# Mutating a nanobody against UPF0250 protein KA049_00085

The target was UPF0250 protein KA049_00085 from Betaproteobacteria.

Target sequence: MTTPNNPPSALEELMEFPCDFNLKVMGYNQPELVSEVCAIIAANCSDFDPEGNVTTRASSSAKYVALTVMMRAESKAQLDVIYQALHNHPLVKITL

Starting nanobody, numbered sequentially rather than by an antibody scheme: QVQLVQSGGGLVQAGGSLRLSCAASVRNFTPSFMGWYRQAPGKQRELVADINIFGKIDYADSGKGRFTISRDNAKNTVYLQMNRLKPEDTAVYYCHALVWTEDLLEAWGQGTQVTVSS

The predicted pose of the binder on its target:
Amino acid sequence: MTTPNNPPSALEELMEFPCDFNLKVMGYNQPELVSEVCAIIAANCSDFDPEGNVTTRASSSAKYVALTVMMRAESKAQLDVIYQALHNHPLVKITL
Amino acid sequence: QVQLVQSGGGLVQAGGSLRLSCAASVRNFTPSFMGWYRQAPGKQRELVADINIFGKIDYADSGKGRFTISRDNAKNTVYLQMNRLKPEDTAVYYCHALVWTEDLLEAWGQGTQVTVSS
């Protein structure tokens, strides 16, 4: 089976699902970054609230924006889909 | 804190090659993202190339096909190989890094002059 593009930390292999998960996404500081990242999460999470579960901060140069997304992770397969979609997004530079 | 030390650069004839290096001083962490920007006189600093910790690469159009970015995560070092250099590549080249731990730390190198004579 295909592994994720951004491999999860070693601790994800020991996770018990379901669990609360903090997804870290960083990308270019463009107007649509946050909404497009949130759309990917919402498509794969049934009770995701982008207004309550997302915090953002800009890098010191303001060229990049970092998102911390609190989500309910239901399975490794769900996380793999999300990480793959974020990896393929042209505004996303890294997911952790 | 993150400090970036650049090496390489200098004067080269058109058609020549240069290799830039940049080492990050980061204890116990590997920079999540490293790259190169450049700034010609009277112009804004522009992206040249970047690479994340997992090897995903982006190139700006101006150097695409001629420039190659790579990184050595064990040494926290990023490289830019520049081939078939043109006078238009003349600029100060800046190394860039982001480290994302509990804080988002961003650093820039001191700058290295690259001059391409015709």

All structures and binding effects described here were computed, not measured.

## S32D

Swapping in S32D gave a stronger predicted binder. This CDR1 position only grazed the target's I94 and L96, as either serine or aspartate. Elsewhere, binder E106 settled against target S59, while binder T101 lost its backbone hydrogen bond to target K24. These shifts did not clearly explain the gain, but S32D was carried forward.

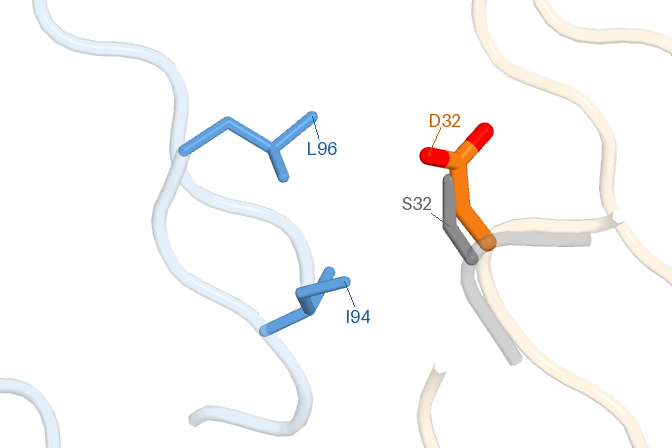
S32D beside target I94 and L96, with the old side chain in gray, the new one in orange and target residues in blue. Dashes in these pictures mark polar contacts in a single prediction; the description keeps to bonds found in a majority of the models.

## D103S and E106S

The variant combining D103S and E106S was predicted to perform far worse than the best design so far. In CDR3, D103 had formed a salt bridge with target R57, and E106 had hydrogen-bonded to the target's S59, S60 and S61 loop. With both carboxylates gone, the model could not place the nanobody reliably. Either mutation could have been responsible, and neither was kept.

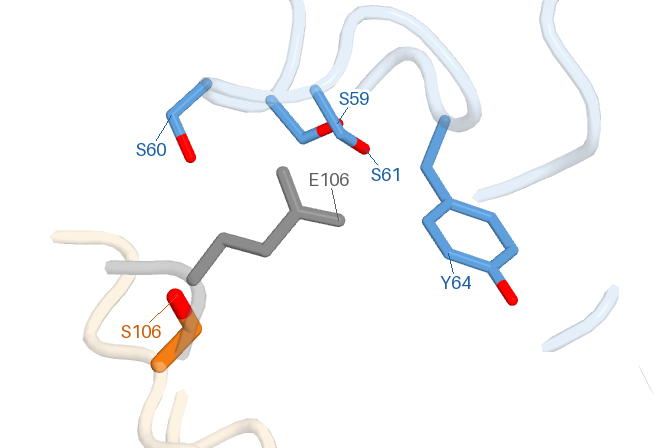
E106S with target S59, S60, S61 and Y64.

## D58Y and H96T

The model estimated that D58Y and H96T together boosted binding. In CDR2, position 58 traded a salt bridge with target K93 for a light brush against target Y28 and K93. In CDR3, H96 had rested on target Y64, whereas threonine made no lasting contact. Binder T101 also regained its backbone hydrogen bond to target K24.

Both mutated positions lost direct interactions, so the contacts offered little explanation. The pair joined S32D in the best design so far.

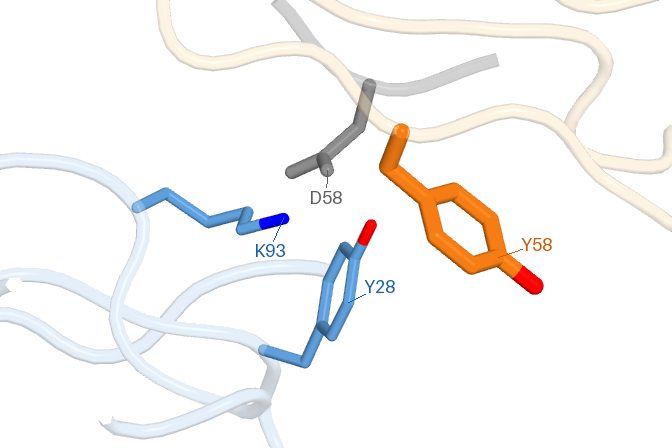
D58Y with target Y28 and K93.

## F33T

The prediction for F33T was much weaker binding. The CDR1 phenylalanine had lain against the target's M26, Y64 and K93. Threonine stayed against K93 and hydrogen-bonded to its backbone, but no longer reached the other two. The binder's CDR2 also lost packing on target I94 and H87, despite gains elsewhere. A small polar side chain probably could not cover the hydrophobic patch as the ring had, and F33 stayed.

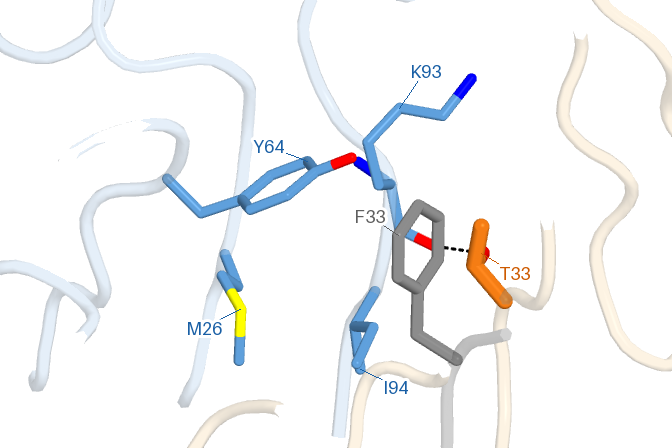
F33T with target M26, Y64, K93 and I94.

## D103N

With D103N introduced, predicted affinity held about steady. Asparagine has roughly the shape of aspartate without the charge, and the salt bridge to target R57 dwindled to a faint contact. That bridge apparently added little, as often happens where water competes for charged groups. The mutation was not adopted.

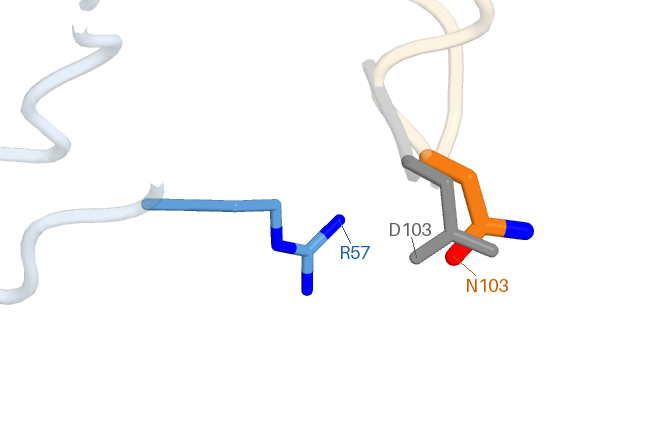
D103N with target R57.

## K56A and Y58W

For K56A with Y58W, the computed outcome was a large loss of affinity. Binder K56 had leaned on target H87 and hydrogen-bonded to the target backbone at H87, H89 and V92. The variant docked differently, with A56 on target Y83, and W58 against target Q84 and H87 while hydrogen-bonding to N88. Losing the lysine's bonds, adding a bulkier ring, or both may have unseated CDR2. The pair was dropped.

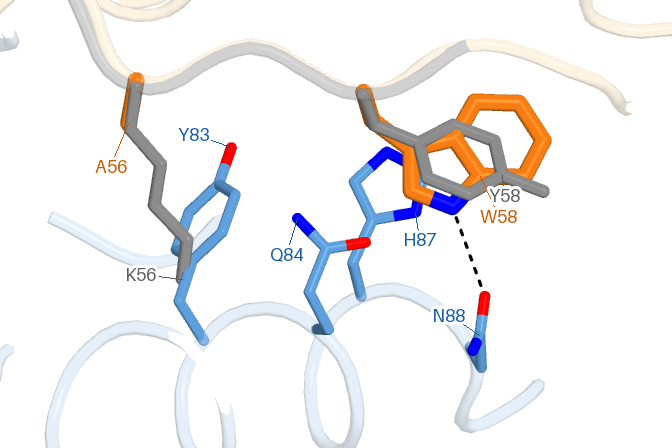
K56A and Y58W with target Y83, Q84, H87 and N88, the old binder overlaid on the new pose.

## D103S

Swapping in D103S alone left predicted binding much like that of the best design so far. Serine, like asparagine, gave up the salt bridge and hardly reached target R57. This pointed to E106S as the likely cause of the earlier double mutant's collapse, although the background had since changed. D103 remained.

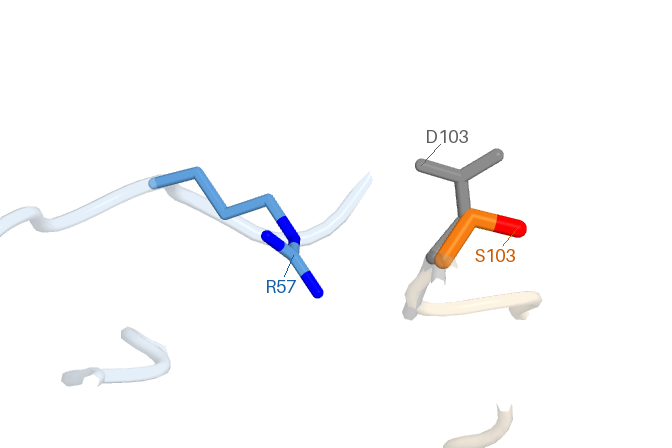
D103S with target R57.

## T101S and L104G

Against the target, the T101S and L104G variant performed far worse in the model. Binder T101 had made a backbone hydrogen bond to target K24, and L104 had sat against target S59. Neither replacement held a stable contact, and the binder's D103 bridge to target R57 also disappeared. Glycine removes a hydrophobic side chain and adds flexibility, which may have loosened CDR3, but the two effects were not separated. Both mutations were discarded.

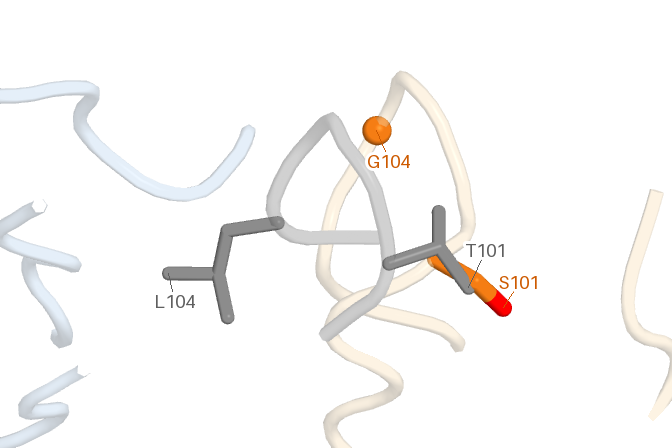
L104G and T101S, with the old binder overlaid on the new pose and no target residue near enough to draw.

## W100V

By the model's estimate, W100V improved binding. The CDR3 tryptophan had spread across target K24, V25, M26, A66, L67 and L96, of which valine retained K24, M26 and L96.

The surrounding loop changed its grip. Binder T101 and E102 gained backbone hydrogen bonds to target R57, and binder L104 reached target M26, while T101's bond to target K24 and D103's salt bridge were lost. The compact, β-branched valine may have let CDR3 sit more comfortably against the target's strands. W100V was carried forward.

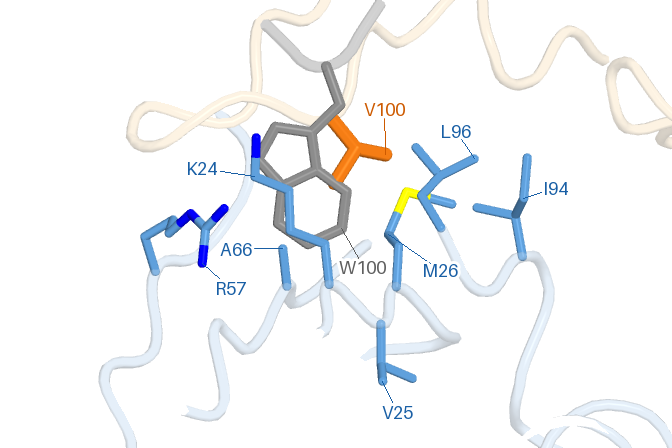
W100V with target K24, V25, M26, R57, A66, I94 and L96.

## E106R

E106R was expected to weaken binding severely. The glutamate had hydrogen-bonded to target S59, S60 and S61, including the backbone of the latter two. Hydroxyls and backbone amides make a good nest for a carboxylate, whereas arginine is longer, positive and a hydrogen bond donor. That mismatch probably explained why no convincing binding mode emerged. E106 stayed.

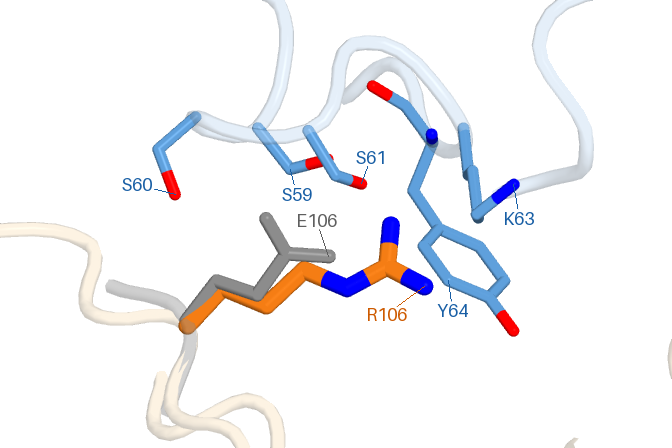
E106R with target S59, S60, S61, K63 and Y64, the variant overlaid on the earlier design's pose.

## L98K

With L98K in place, modelled affinity fell sharply. The CDR3 leucine had nestled against target M26 and Y64. The nanobody now adopted another orientation, in which the lysine touched target I94 and hydrogen-bonded to the backbone of target K93, close to that residue's own positive charge. The hydrophobic patch likely could not accommodate a charge, and the leucine was retained.

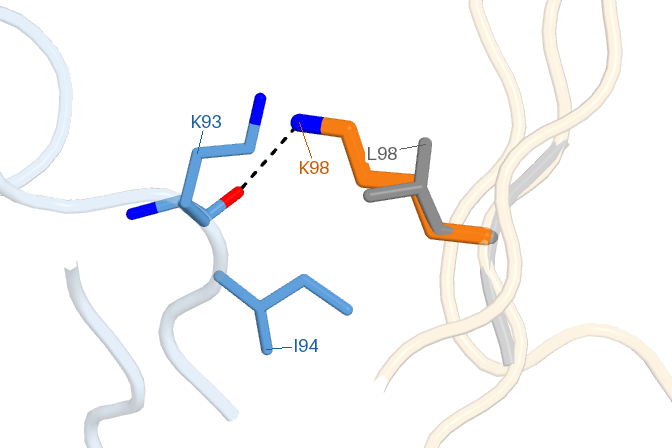
L98K with target K93 and I94, the old binder overlaid on the new pose.

## Y58D

For the reversion Y58D, the predicted outcome was essentially unchanged affinity. Aspartate restored the salt bridge to target K93, yet did no better than a tyrosine skimming target Y28 and K93. This suggested that H96T had driven the earlier paired gain, though it was never tried alone. The best design so far kept Y58.

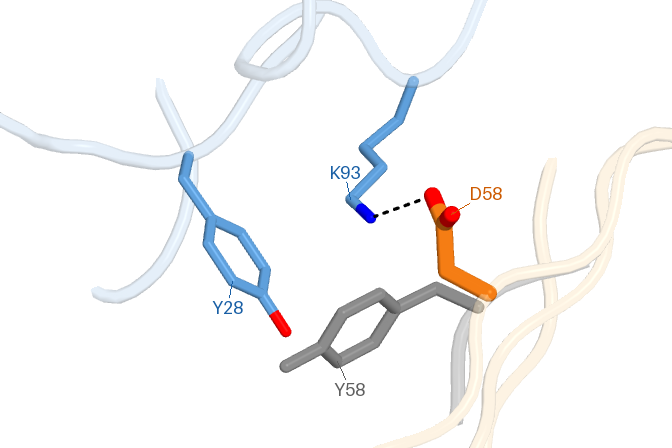
Y58D with target Y28 and K93.

## F33Y and L98V

Swapping in F33Y and L98V produced a weaker predicted binder. Both new residues still met target M26 and Y64, and the tyrosine added a hydrogen bond to Y64. Binder E106 gained contact with target Y64, while binder L104 lost contact with target V65. The loss was not obvious from these contacts: the hydroxyl may have been costly to bury, or the shorter valine may have fitted less snugly. Neither was kept.

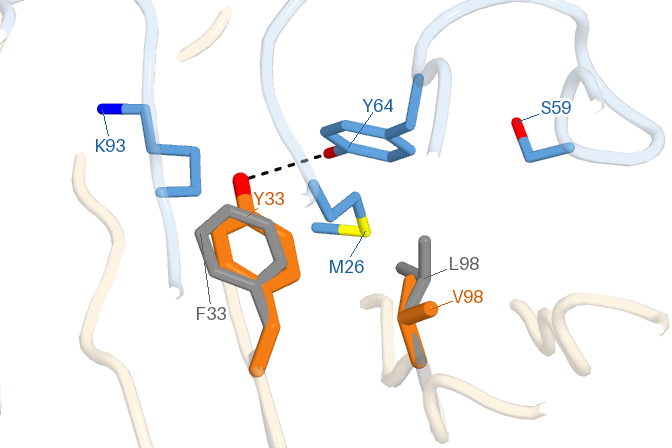
F33Y and L98V with target M26, S59, Y64 and K93.

## E106N

The E106N variant was predicted to fare far worse than the best design so far. In place of the hydrogen bond network at target S59, S60 and S61, the model found no dependable docking. Asparagine is polar, but shorter than glutamate and neutral. Taken with the arginine and serine variants, this suggested that the target loop needed glutamate's charge, its reach, or both. E106 was again retained.

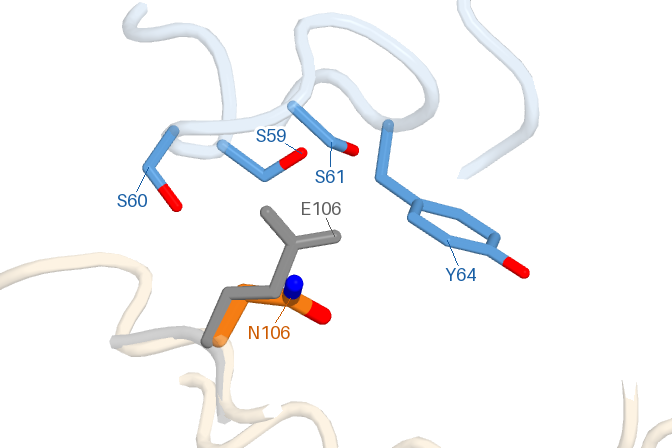
E106N with target S59, S60, S61 and Y64, the variant overlaid on the earlier design's pose.

## D32L and I53Y

The model estimated that D32L with I53Y greatly diminished binding. Binder D32 had only brushed target I94 and L96, and I53 in CDR2 had scarcely met target I94, yet the variant could not be positioned with confidence. Such slight contacts did not explain the loss or show which mutation mattered. Both were set aside.

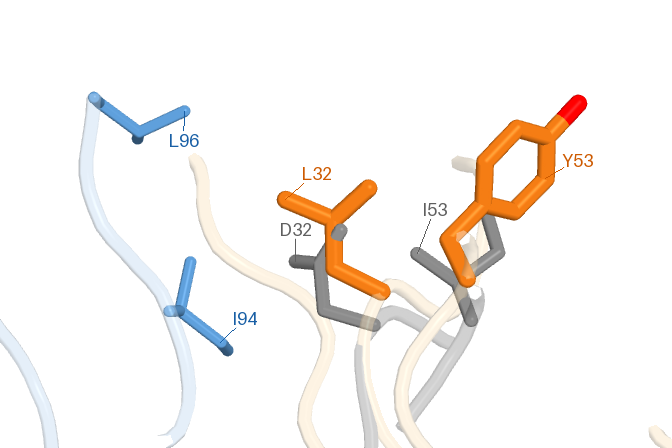
D32L and I53Y with target I94 and L96.

## D103I

With D103I introduced, computed affinity stayed about level. The aspartate by now only grazed target R57, and isoleucine made similarly glancing contact with target R57 and A58. Binder F54 also picked up target N5. Position 103 seemed too peripheral for its chemistry to matter much, and the mutation was not kept.

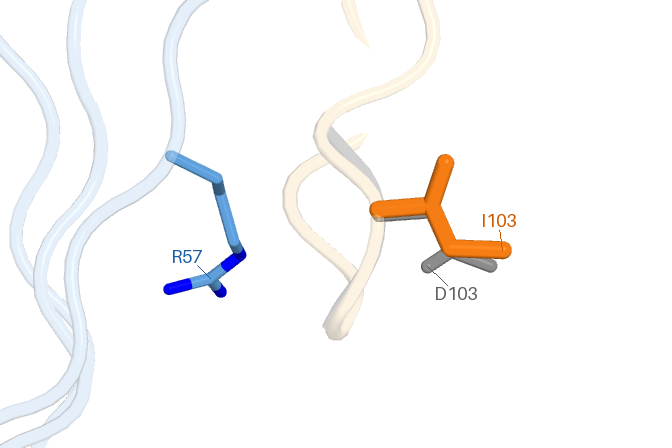
D103I with target R57.

## The final design: S32D, D58Y, H96T and W100V

The best design overall carried these four mutations. It was predicted to bind far better than the starting nanobody, with a confidently modelled interface.

Final sequence: QVQLVQSGGGLVQAGGSLRLSCAASVRNFTPDFMGWYRQAPGKQRELVADINIFGKIYYADSGKGRFTISRDNAKNTVYLQMNRLKPEDTAVYYCTALVVTEDLLEAWGQGTQVTVSS

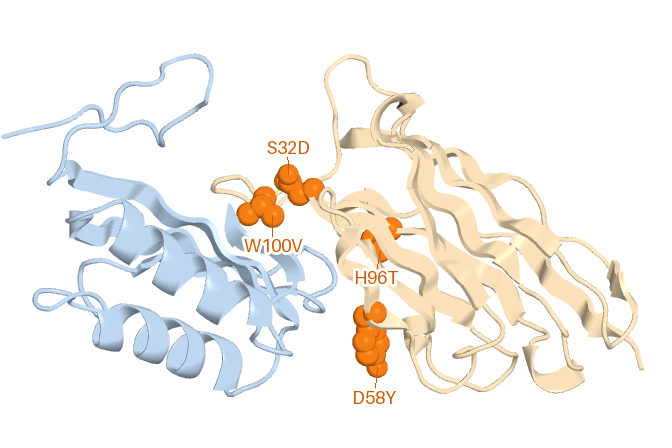
The final complex, with the target in pale blue, the binder in pale orange and side chains that differ from the start as orange spheres.

## What this target wants from a binder

The predictions favored a glutamate at binder position 106 to accept hydrogen bonds from the target's S59–S61 loop. They also favored hydrophobic cover for target M26 and Y64, supplied by binder F33, L98 and L104. Alongside these, a compact valine at binder position 100 did better than tryptophan, despite touching less of the target.

In CDR2, the favored design paired D50 with target K93 and used N52 and K56 to hydrogen-bond to the target backbone, though none was tested alone. Salt bridges from binder positions 58 and 103 appeared optional. Aspartate was preferred to serine at binder position 32, and threonine probably to histidine at 96, for unclear reasons.

The predictions argued against a positive or shorter neutral residue at binder position 106, a charge like lysine's at 98, and a small polar residue at 33. The pairs K56A/Y58W, T101S/L104G, D32L/I53Y and even the conservative F33Y/L98V were also disfavored.